Engineer: A tryptophan in a loop of the target, a DUF3052 domain-containing protein, is where CDR2 and CDR3 of this nanobody meet.

The target sequence is MKSLISRLKLKNRDHIVVLNKPDDFEDELNALGLKEVLISESLIQTSCVGFAILFITSRQQLIDQMLTLLPKLDDDCVLWIAYPQKTSKALIVELYHDNAWDDLMDFWLKPVRQIEINANWNAMRFKKIDYVPLKKAT

The starting nanobody is QVQLVETGGGLVQAGGSLRLSCATSGFDIRINGMGWYRQAPGKERELVASIIPFGKKDYADSVKGRFTISRDNAKNTISLEMNSLKPDDTAVYYCNIVTPLRRAVENWGQGTQVTVSS

The two are predicted to dock like this:
């Protein structure tokens, strides 16, 4: 099994932002033994974000918190949106539909890879969309 | 409610310049793509310039090097500086949101007429 460090692209990080960190993920972070890594749990005093994980339990939480996170993302940032497993009591049904990530596409973020964090959480990685193909308006 | 008010159009001789302005409200231009569209009589509306939230600008080939899109986040305005105008640039100009999915946008302003005489 690939390590959580590898699955989340945590190698060679000196600063990561983890928003809405659940207790079971805190336990996993501690077990990883990350050395010399600053873990920030808020965006206060953070102007440039090169790595972020945003844990959500609702679509509204995703939208609200993306408004403050989006302006701070580096162009090459590693951005994860962590969401409950399909079997969770906190299931966000919309995130398991074909158009699940349309709201983030409207924020100019495209989904690039899904992973499993643990038995409770999945994560989807996003990248910035950095061009607009010109087409006729409808 | 999204509101878009275009101003700055007028009559100008070929080779002249105009600066269009778009006052926006009801959404945050810092996190939305924005663009200028134009529609000439008998033609479909076309996107001629766009600016995305991350600052990158793009232009239709027909206006590249002559038009410049910009935004002023403090004033919630989008501008289009048009130089070296040609009669073919004659159209009603509109601003609006641009999305990567190009979903239908139904909320248009009145537009501003640009007429370029020879």
């Amino acid at each position: 099994m690939k390590s959580l460090i590898s699955r989340l692209k945590l190698k060679n990080r000196d600063h990561i932002v983890v928003l809405n960190k659940p207790d079971d993920f805190e336990d996993e972070l501690n077990a990883l033994g990350l050395k010399e890594v600053l873990i920030s749990e808020s965006l206060i005093q953070t102007s440039c974000v090169g790595f972020a994980i945003l844990f959500i339990t609702s679509r509204q939480q995703l939208i609200d918190q993306m408004l403050t996170l989006l302006p701070k993302l580096d162009d090459d940032c590693v951005l994860w949106i962590a969401y409950p497993q399909k079997t969770s009591k906190a299931l966000i049904v919309e995130l398991y539909h074909d158009n699940a990530w349309d709201d983030l596409m409207d924020f100019w973020l495209k989904p690039v890879r899904q992973i499993e964090i643990n038995a409770n959480w999945n994560a989807m990685r996003f990248k910035k969309i950095d061009y607009v193909p010109l087409k006729k308006a409808t | 409610q999204v509101q878009l008010v275009e101003t700055g159009g007028g009559l100008v001789q070929a080779g002249g310049s105009l600066r269009l302005s778009c006052a926006t409200s009801g959404f945050d231009i810092r996190i939305n793509g924005m663009g200028w569209y134009r529609q000439a009589p008998g033609k479909e509306r076309e996107l001629v310039a766009s600016i995305i939230p991350f600052g990158k600008k793009d232009y239709a080939d027909s206006v590249k090097g002559r038009f410049t899109i910009s935004r002023d986040n403090a004033k919630n305005t989008i501008s289009l500086e048009m130089n070296s105008l040609k009669p073919d640039d004659t159209a009603v100009y509109y601003c609006n949101i641009v999305t990567p999915l190009r979903r239908a946008v139904e909320n248009w302003g009145q537009g501003t007429q640009v007429t370029v005489s020879s």

Analyst: That is target W108, and binder I52, P53, F54, V98 and P100 gather around it. Numbering runs sequentially along each chain, not by an antibody scheme. Every structure and binding outcome here is a computer prediction, with nothing measured. Each mutant is compared with the baseline, the best binder so far.

Engineer: Does the binder attach better with G to Y at position 33 and A to V at position 104?

Analyst: No, it is predicted to attach less well, so the baseline stays. G33 in CDR1 grazes target W108, and A104 in CDR3 grazes target T138. The mutant has no reliable pose. A ring may not fit where glycine sits, but either substitution could be responsible.

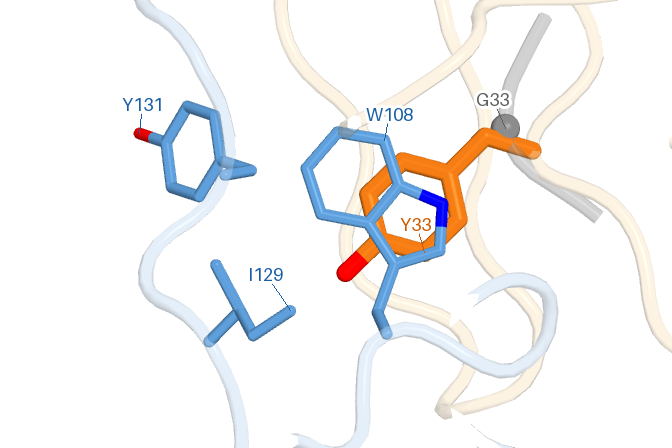
G to Y at position 33 is shown with target W108, I129 and Y131, the old side chain gray, the new one orange and target residues blue. Each close-up shows one of several predicted models, with close polar atoms joined by dashes; the description keeps to bonds found in a majority of the models.

Engineer: What is the expected effect of I to L at position 52 with K to T at position 57?

Analyst: Essentially no effect on binding is expected, and neither is kept. In CDR2, I52 rests against target W108 and D130, while K57 has no lasting contact. Leucine preserves the size and hydrophobicity of isoleucine, which may explain the tie, though the mutant's placement is uncertain.

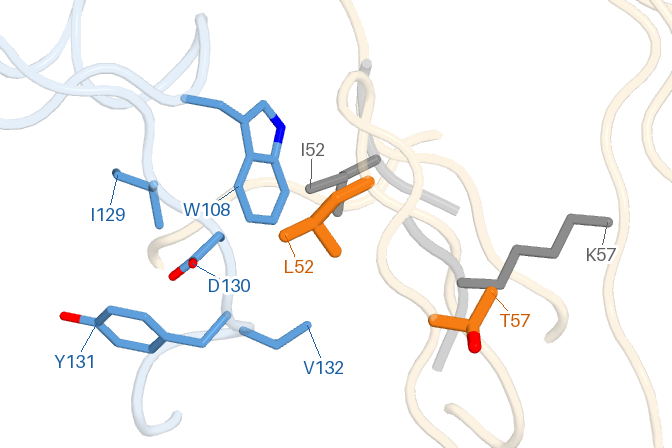
I to L at position 52 and K to T at position 57 appear with target W108 and I129 through V132.

Engineer: Better, worse or tie: N to Y at position 32 with T to Y at position 99?

Analyst: Better, by prediction, and both enter the baseline. N32 in CDR1 only brushes target W108, and T99 in CDR3 brushes target D106 and W108. Now Y32 lies against target F107 and Y99 against target D106. Binder R103 also gains packing on that aspartate, while F54 leaves target L70. The rings probably cover surface that the short side chains hardly reach, though the credit cannot be divided.

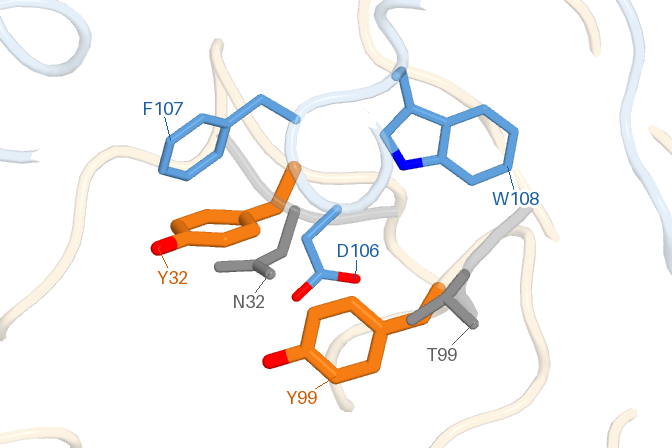
T to Y at position 99 and N to Y at position 32 appear with target D106, F107 and W108.

Engineer: Would the binder lose grip with D to Y at position 28 and G to F at position 33?

Analyst: Yes, its predicted grip loosens greatly, and the pair is dropped. In the baseline's CDR1, D28 skims target P71 and G33 skims target W108. No trustworthy pose emerges, so crowding beside the tryptophan is only a possibility.

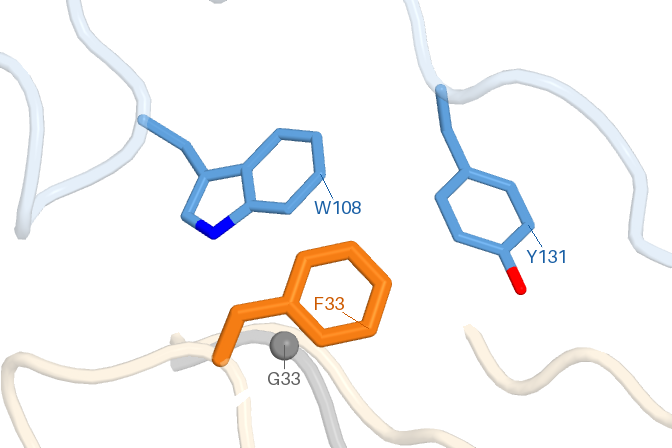
G to F at position 33 is shown with target W108 and Y131.

Engineer: How do P to M at position 53 and Y to K at position 99 affect recognition of the target?

Analyst: Predicted recognition suffers, so the baseline holds. The mutant gives up a rigid CDR2 proline against target W108 and an aromatic ring against target D106. Lysine could in principle pair with that aspartate, but there is no dependable structure to show whether it does.

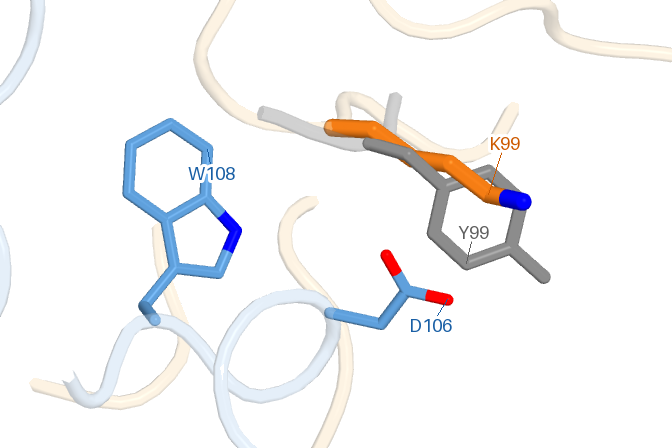
Y to K at position 99 is shown with target D106 and W108.

Engineer: Does attachment improve with G to S at position 33 and R to N at position 102?

Analyst: No, the mutant is predicted to attach far less well and is discarded. In the baseline, G33 borders target W108 and R102 in CDR3 leans on target K135. The mutant cannot be placed with confidence. Even serine may disturb a spot suited to glycine, or asparagine may lack the reach of arginine.

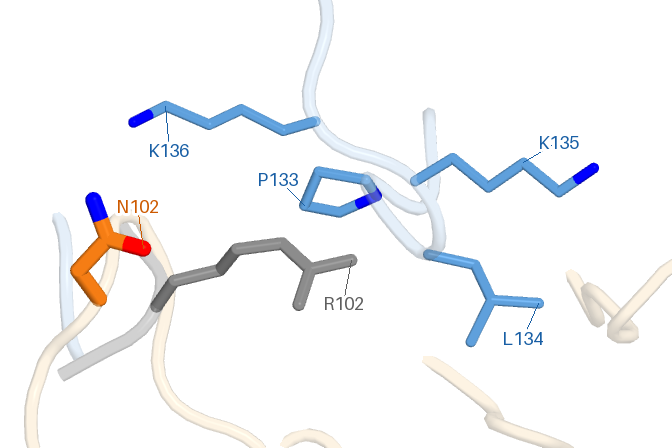
R to N at position 102, laid onto the earlier design's pose, is shown with target P133, L134, K135 and K136.

Engineer: What is expected from G to S at position 33 with P to L at position 53?

Analyst: They are expected to diminish binding sharply, and neither carries forward. Both original residues adjoin target W108, the proline more firmly. Glycine permits unusual backbone angles and proline restricts them, so the loops may change shape, although the new contacts are unresolved.

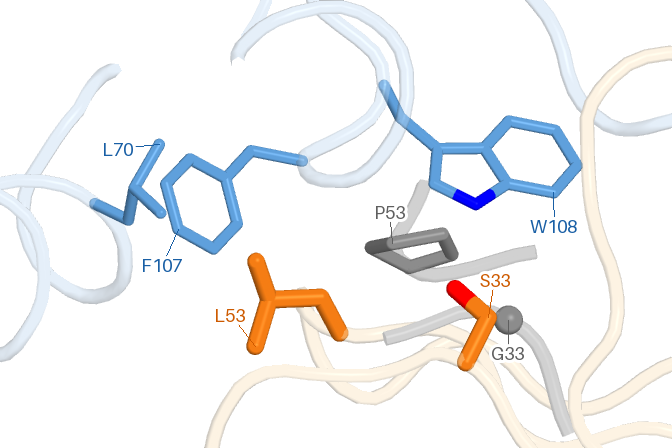
P to L at position 53 and G to S at position 33 appear with target L70, F107 and W108.

Engineer: How would you tag Y to W at position 32: better, worse or tie?

Analyst: A predicted tie, so Y32 stays. Tryptophan keeps the contact with target F107 and extends to target D106. Either aromatic ring seems to serve, with no evident gain from the larger one.

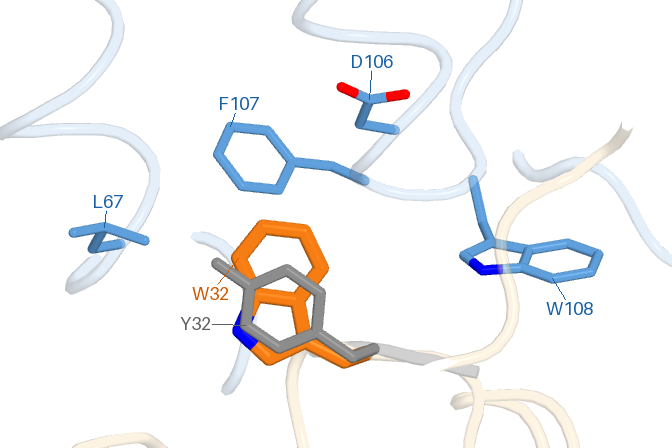
Y to W at position 32 is shown with target L67, D106, F107 and W108.

Engineer: Would Y to H at position 59 with Y to D at position 99 cost any grip?

Analyst: Yes, the modelled grip loosens, and both tyrosines stay. Y59 in CDR2 hardly reaches target L134, whereas Y99 sits against target D106. Aspartate there would remove the ring and could bring negative charges together, an inference with no firm pose behind it.

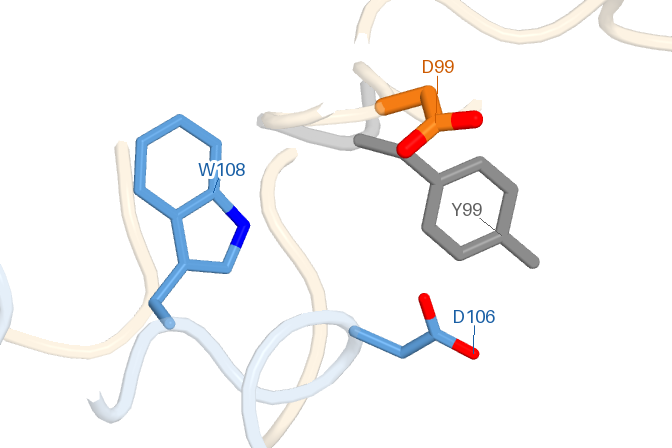
Y to D at position 99 is shown with target D106 and W108.

Engineer: What happens to recognition with Y to L at position 59 and Y to D at position 99?

Analyst: Recognition is predicted to suffer, and the baseline is unchanged. The pose is again uncertain. Histidine and leucine at the marginal contact with target L134 give similar outcomes, which casts suspicion on the shared D99 without isolating it.

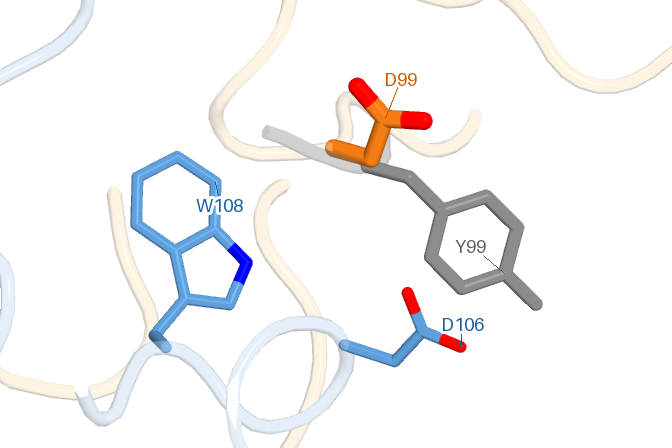
Target D106 and W108 are drawn beside Y to D at position 99.

Engineer: Does the binder attach better after I to L at position 31?

Analyst: Yes, it is predicted to attach better, and L31 joins the baseline. Isoleucine in this CDR1 position contacts target L67, L70, P71 and F107, while leucine contacts target M66, L67 and F107. Binder P53 and F54 pick up target L70, F54 also reaches target L109, and I52 loses target D130. The substitution stands alone and merely moves a branch, so the gain probably reflects a better shape for this hydrophobic patch.

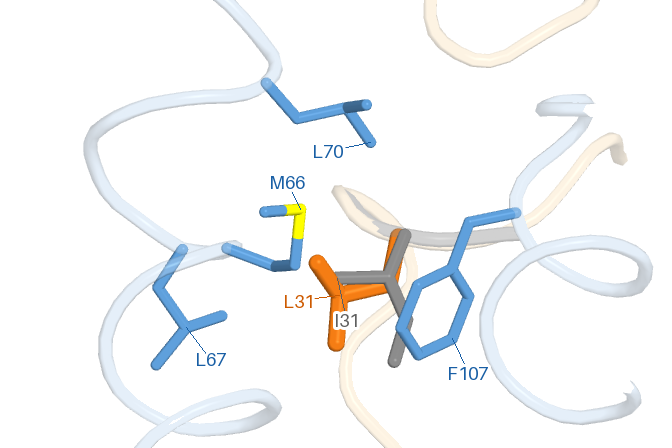
I to L at position 31 is shown with target M66, L67, L70 and F107, the old binder laid onto the new pose.

Engineer: What effect is expected from D to Y at position 28 and L to S at position 101?

Analyst: They are expected to enhance binding, and both are kept. Position 28 touches target L67 before and after, and a ring plausibly suits that leucine better than a charge does. In CDR3, L101 rests on target M105, while S101 finds no stable partner, so the contacts reveal no benefit from the serine.

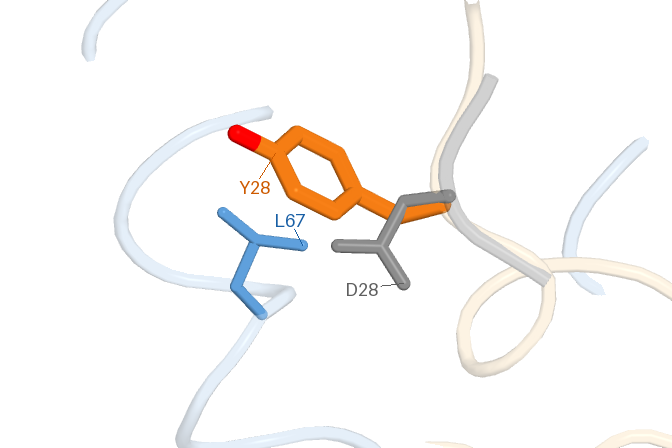
D to Y at position 28 is shown with target L67.

Engineer: Better, worse or tie for R to K at position 30 with P to W at position 100?

Analyst: Worse in the prediction, so neither is adopted. In CDR1, R30 lies against target L67, while K30 hydrogen-bonds to its backbone and touches target P71. P100 contacts target W108 and I129, and W100 adds target M105, Y131 and P133, plus a backbone hydrogen bond to target D106. Binder S101 gains packing on target D102 and hydrogen bonds to target D106, while V98 loses a backbone hydrogen bond to target W108. These richer contacts do not explain the decline, though the bulky indole may fit with strain.

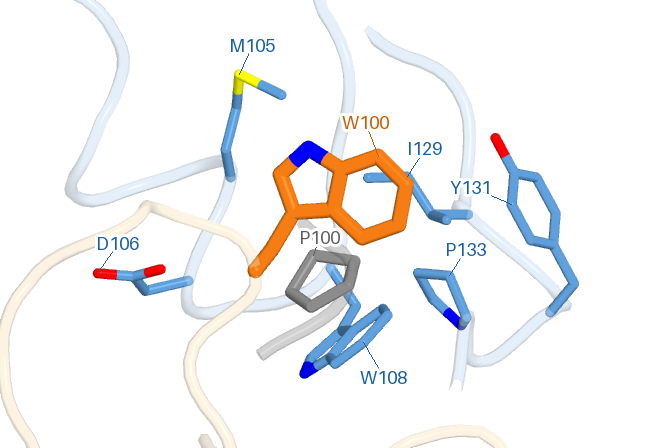
P to W at position 100 is shown with target M105, D106, W108, I129, Y131 and P133.

Engineer: Would the binder lose grip with P to R at position 53?

Analyst: Yes, its computed grip loosens drastically, so P53 remains. Proline nestles against target W108, and the arginine mutant has no convincing pose. A long, charged side chain probably suits these largely hydrophobic surroundings poorly, and the loop may also miss proline's rigidity.

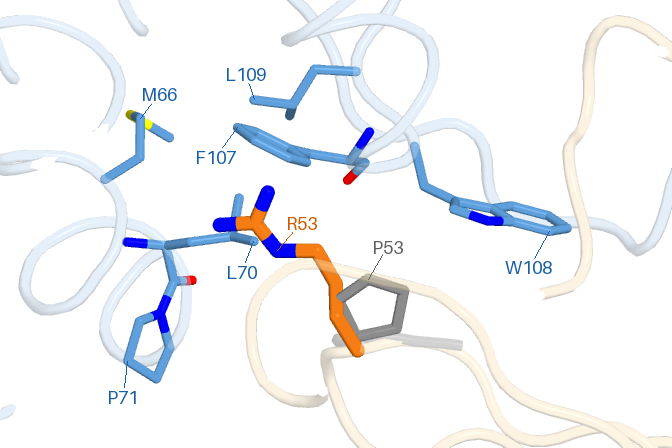
P to R at position 53, laid onto the earlier design's pose, is shown with target M66, L70, P71, F107, W108 and L109.

Engineer: How does recognition respond to Y to K at position 32 and Y to D at position 99?

Analyst: Predicted recognition suffers badly, and the baseline stands. K32 forms a salt bridge with target D106 but gives up the tyrosine's packing on that residue and target F107. D99 leaves target D106 and only grazes target W108. Binder R103 loses its own bridge to target D106, while L31 gains target L70. The new charge pair apparently cannot make up for what is lost.

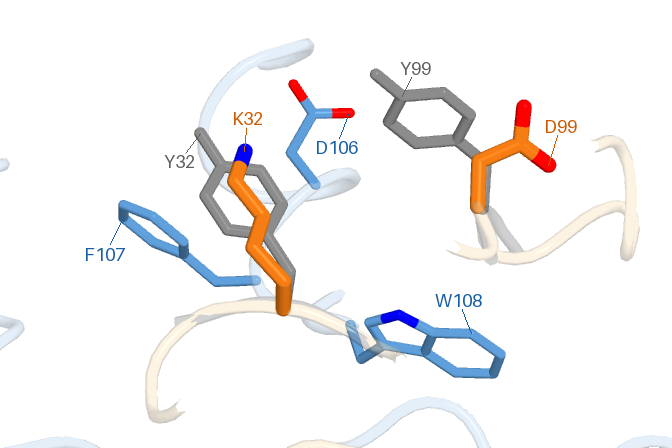
Y to K at position 32 and Y to D at position 99 appear with target D106, F107 and W108.

Engineer: Is attachment better with R to L at position 30 and P to M at position 100?

Analyst: Yes, predicted attachment improves, and this becomes the baseline. L30 keeps target L67 and adds target P71. M100 keeps target W108 and I129, adds target M105 and P133, and makes a backbone hydrogen bond to target D106, perhaps through the amide hydrogen that proline lacks. Binder S101 gains packing on target D102 and hydrogen bonds to target D106. Meanwhile F54 loses target L109, and V98 loses its backbone bond to target W108.

Much of this also happens in the K30 and W100 mutant, so the bonds to target D106 do not ensure a gain. The difference may lie in a hydrophobic leucine, a more adaptable methionine, or both.

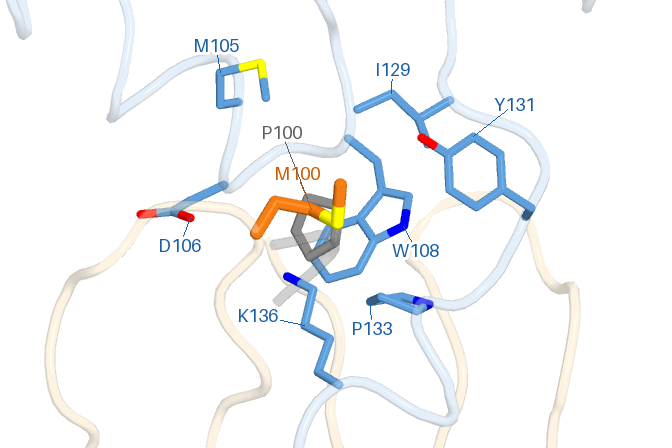
P to M at position 100 is shown with target M105, D106, W108, I129, Y131, P133 and K136.

Engineer: What is the expected effect of Y to I at position 28 with Y to R at position 32?

Analyst: Binding is expected to diminish greatly, so both are rejected. I28 loses the tyrosine's hold on target L67, and R32 keeps target F107 but not target D106. Their neighbours shift too: binder L30 leaves target P71, and L31 trades target M66 for L70 and P71. One or both rings may help seat CDR1.

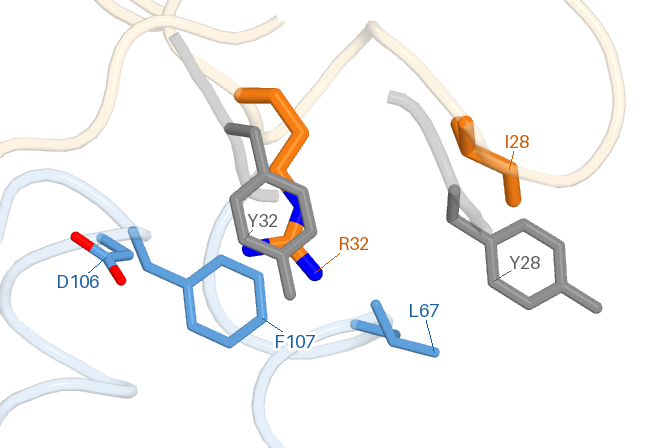
Y to R at position 32 and Y to I at position 28 appear with target L67, D106 and F107.

Engineer: Which design comes out best overall?

Analyst: The one carrying Y28, L30, L31, Y32, Y99, M100 and S101. It is predicted to bind far better than the start, with a confidently modelled interface.

Its sequence is QVQLVETGGGLVQAGGSLRLSCATSGFYILLYGMGWYRQAPGKERELVASIIPFGKKDYADSVKGRFTISRDNAKNTISLEMNSLKPDDTAVYYCNIVYMSRRAVENWGQGTQVTVSS

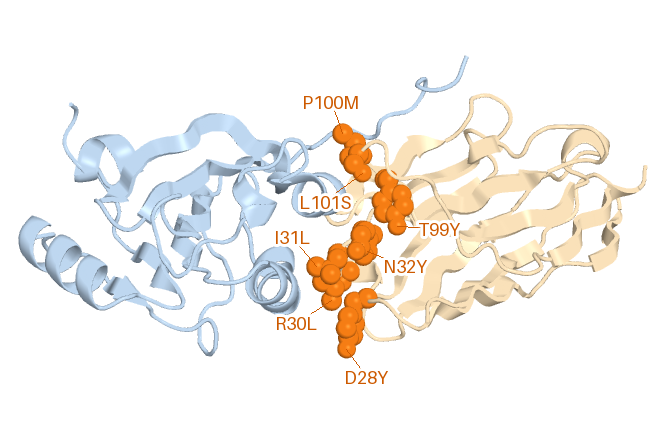
The whole final complex shows the target in pale blue and the binder in pale orange, with side chains that differ from the start as orange spheres.

Engineer: What does this target want from a binder?

Analyst: The predictions favor hydrophobic cover from CDR1 over target M66, L67, P71 and F107: tyrosine at 28, leucines at 30 and 31, and an aromatic ring at 32. Only the gain from L31 is shown in isolation. Around target W108, they favor keeping binder G33 and P53, with I52, F54 and V98 supplying further packing and a flexible methionine at 100. At the acidic patch, the favored design lays Y99 against target D106, hydrogen-bonds to it through M100 and S101, and pairs R103 with target D103 and D106.

They argue clearly against arginine at binder position 53. On the weaker evidence of paired substitutions, they also disfavor replacing G33, putting a charge at 32 or 99, and combining K30 with W100. Extra contacts or a new salt bridge do not by themselves improve predicted binding.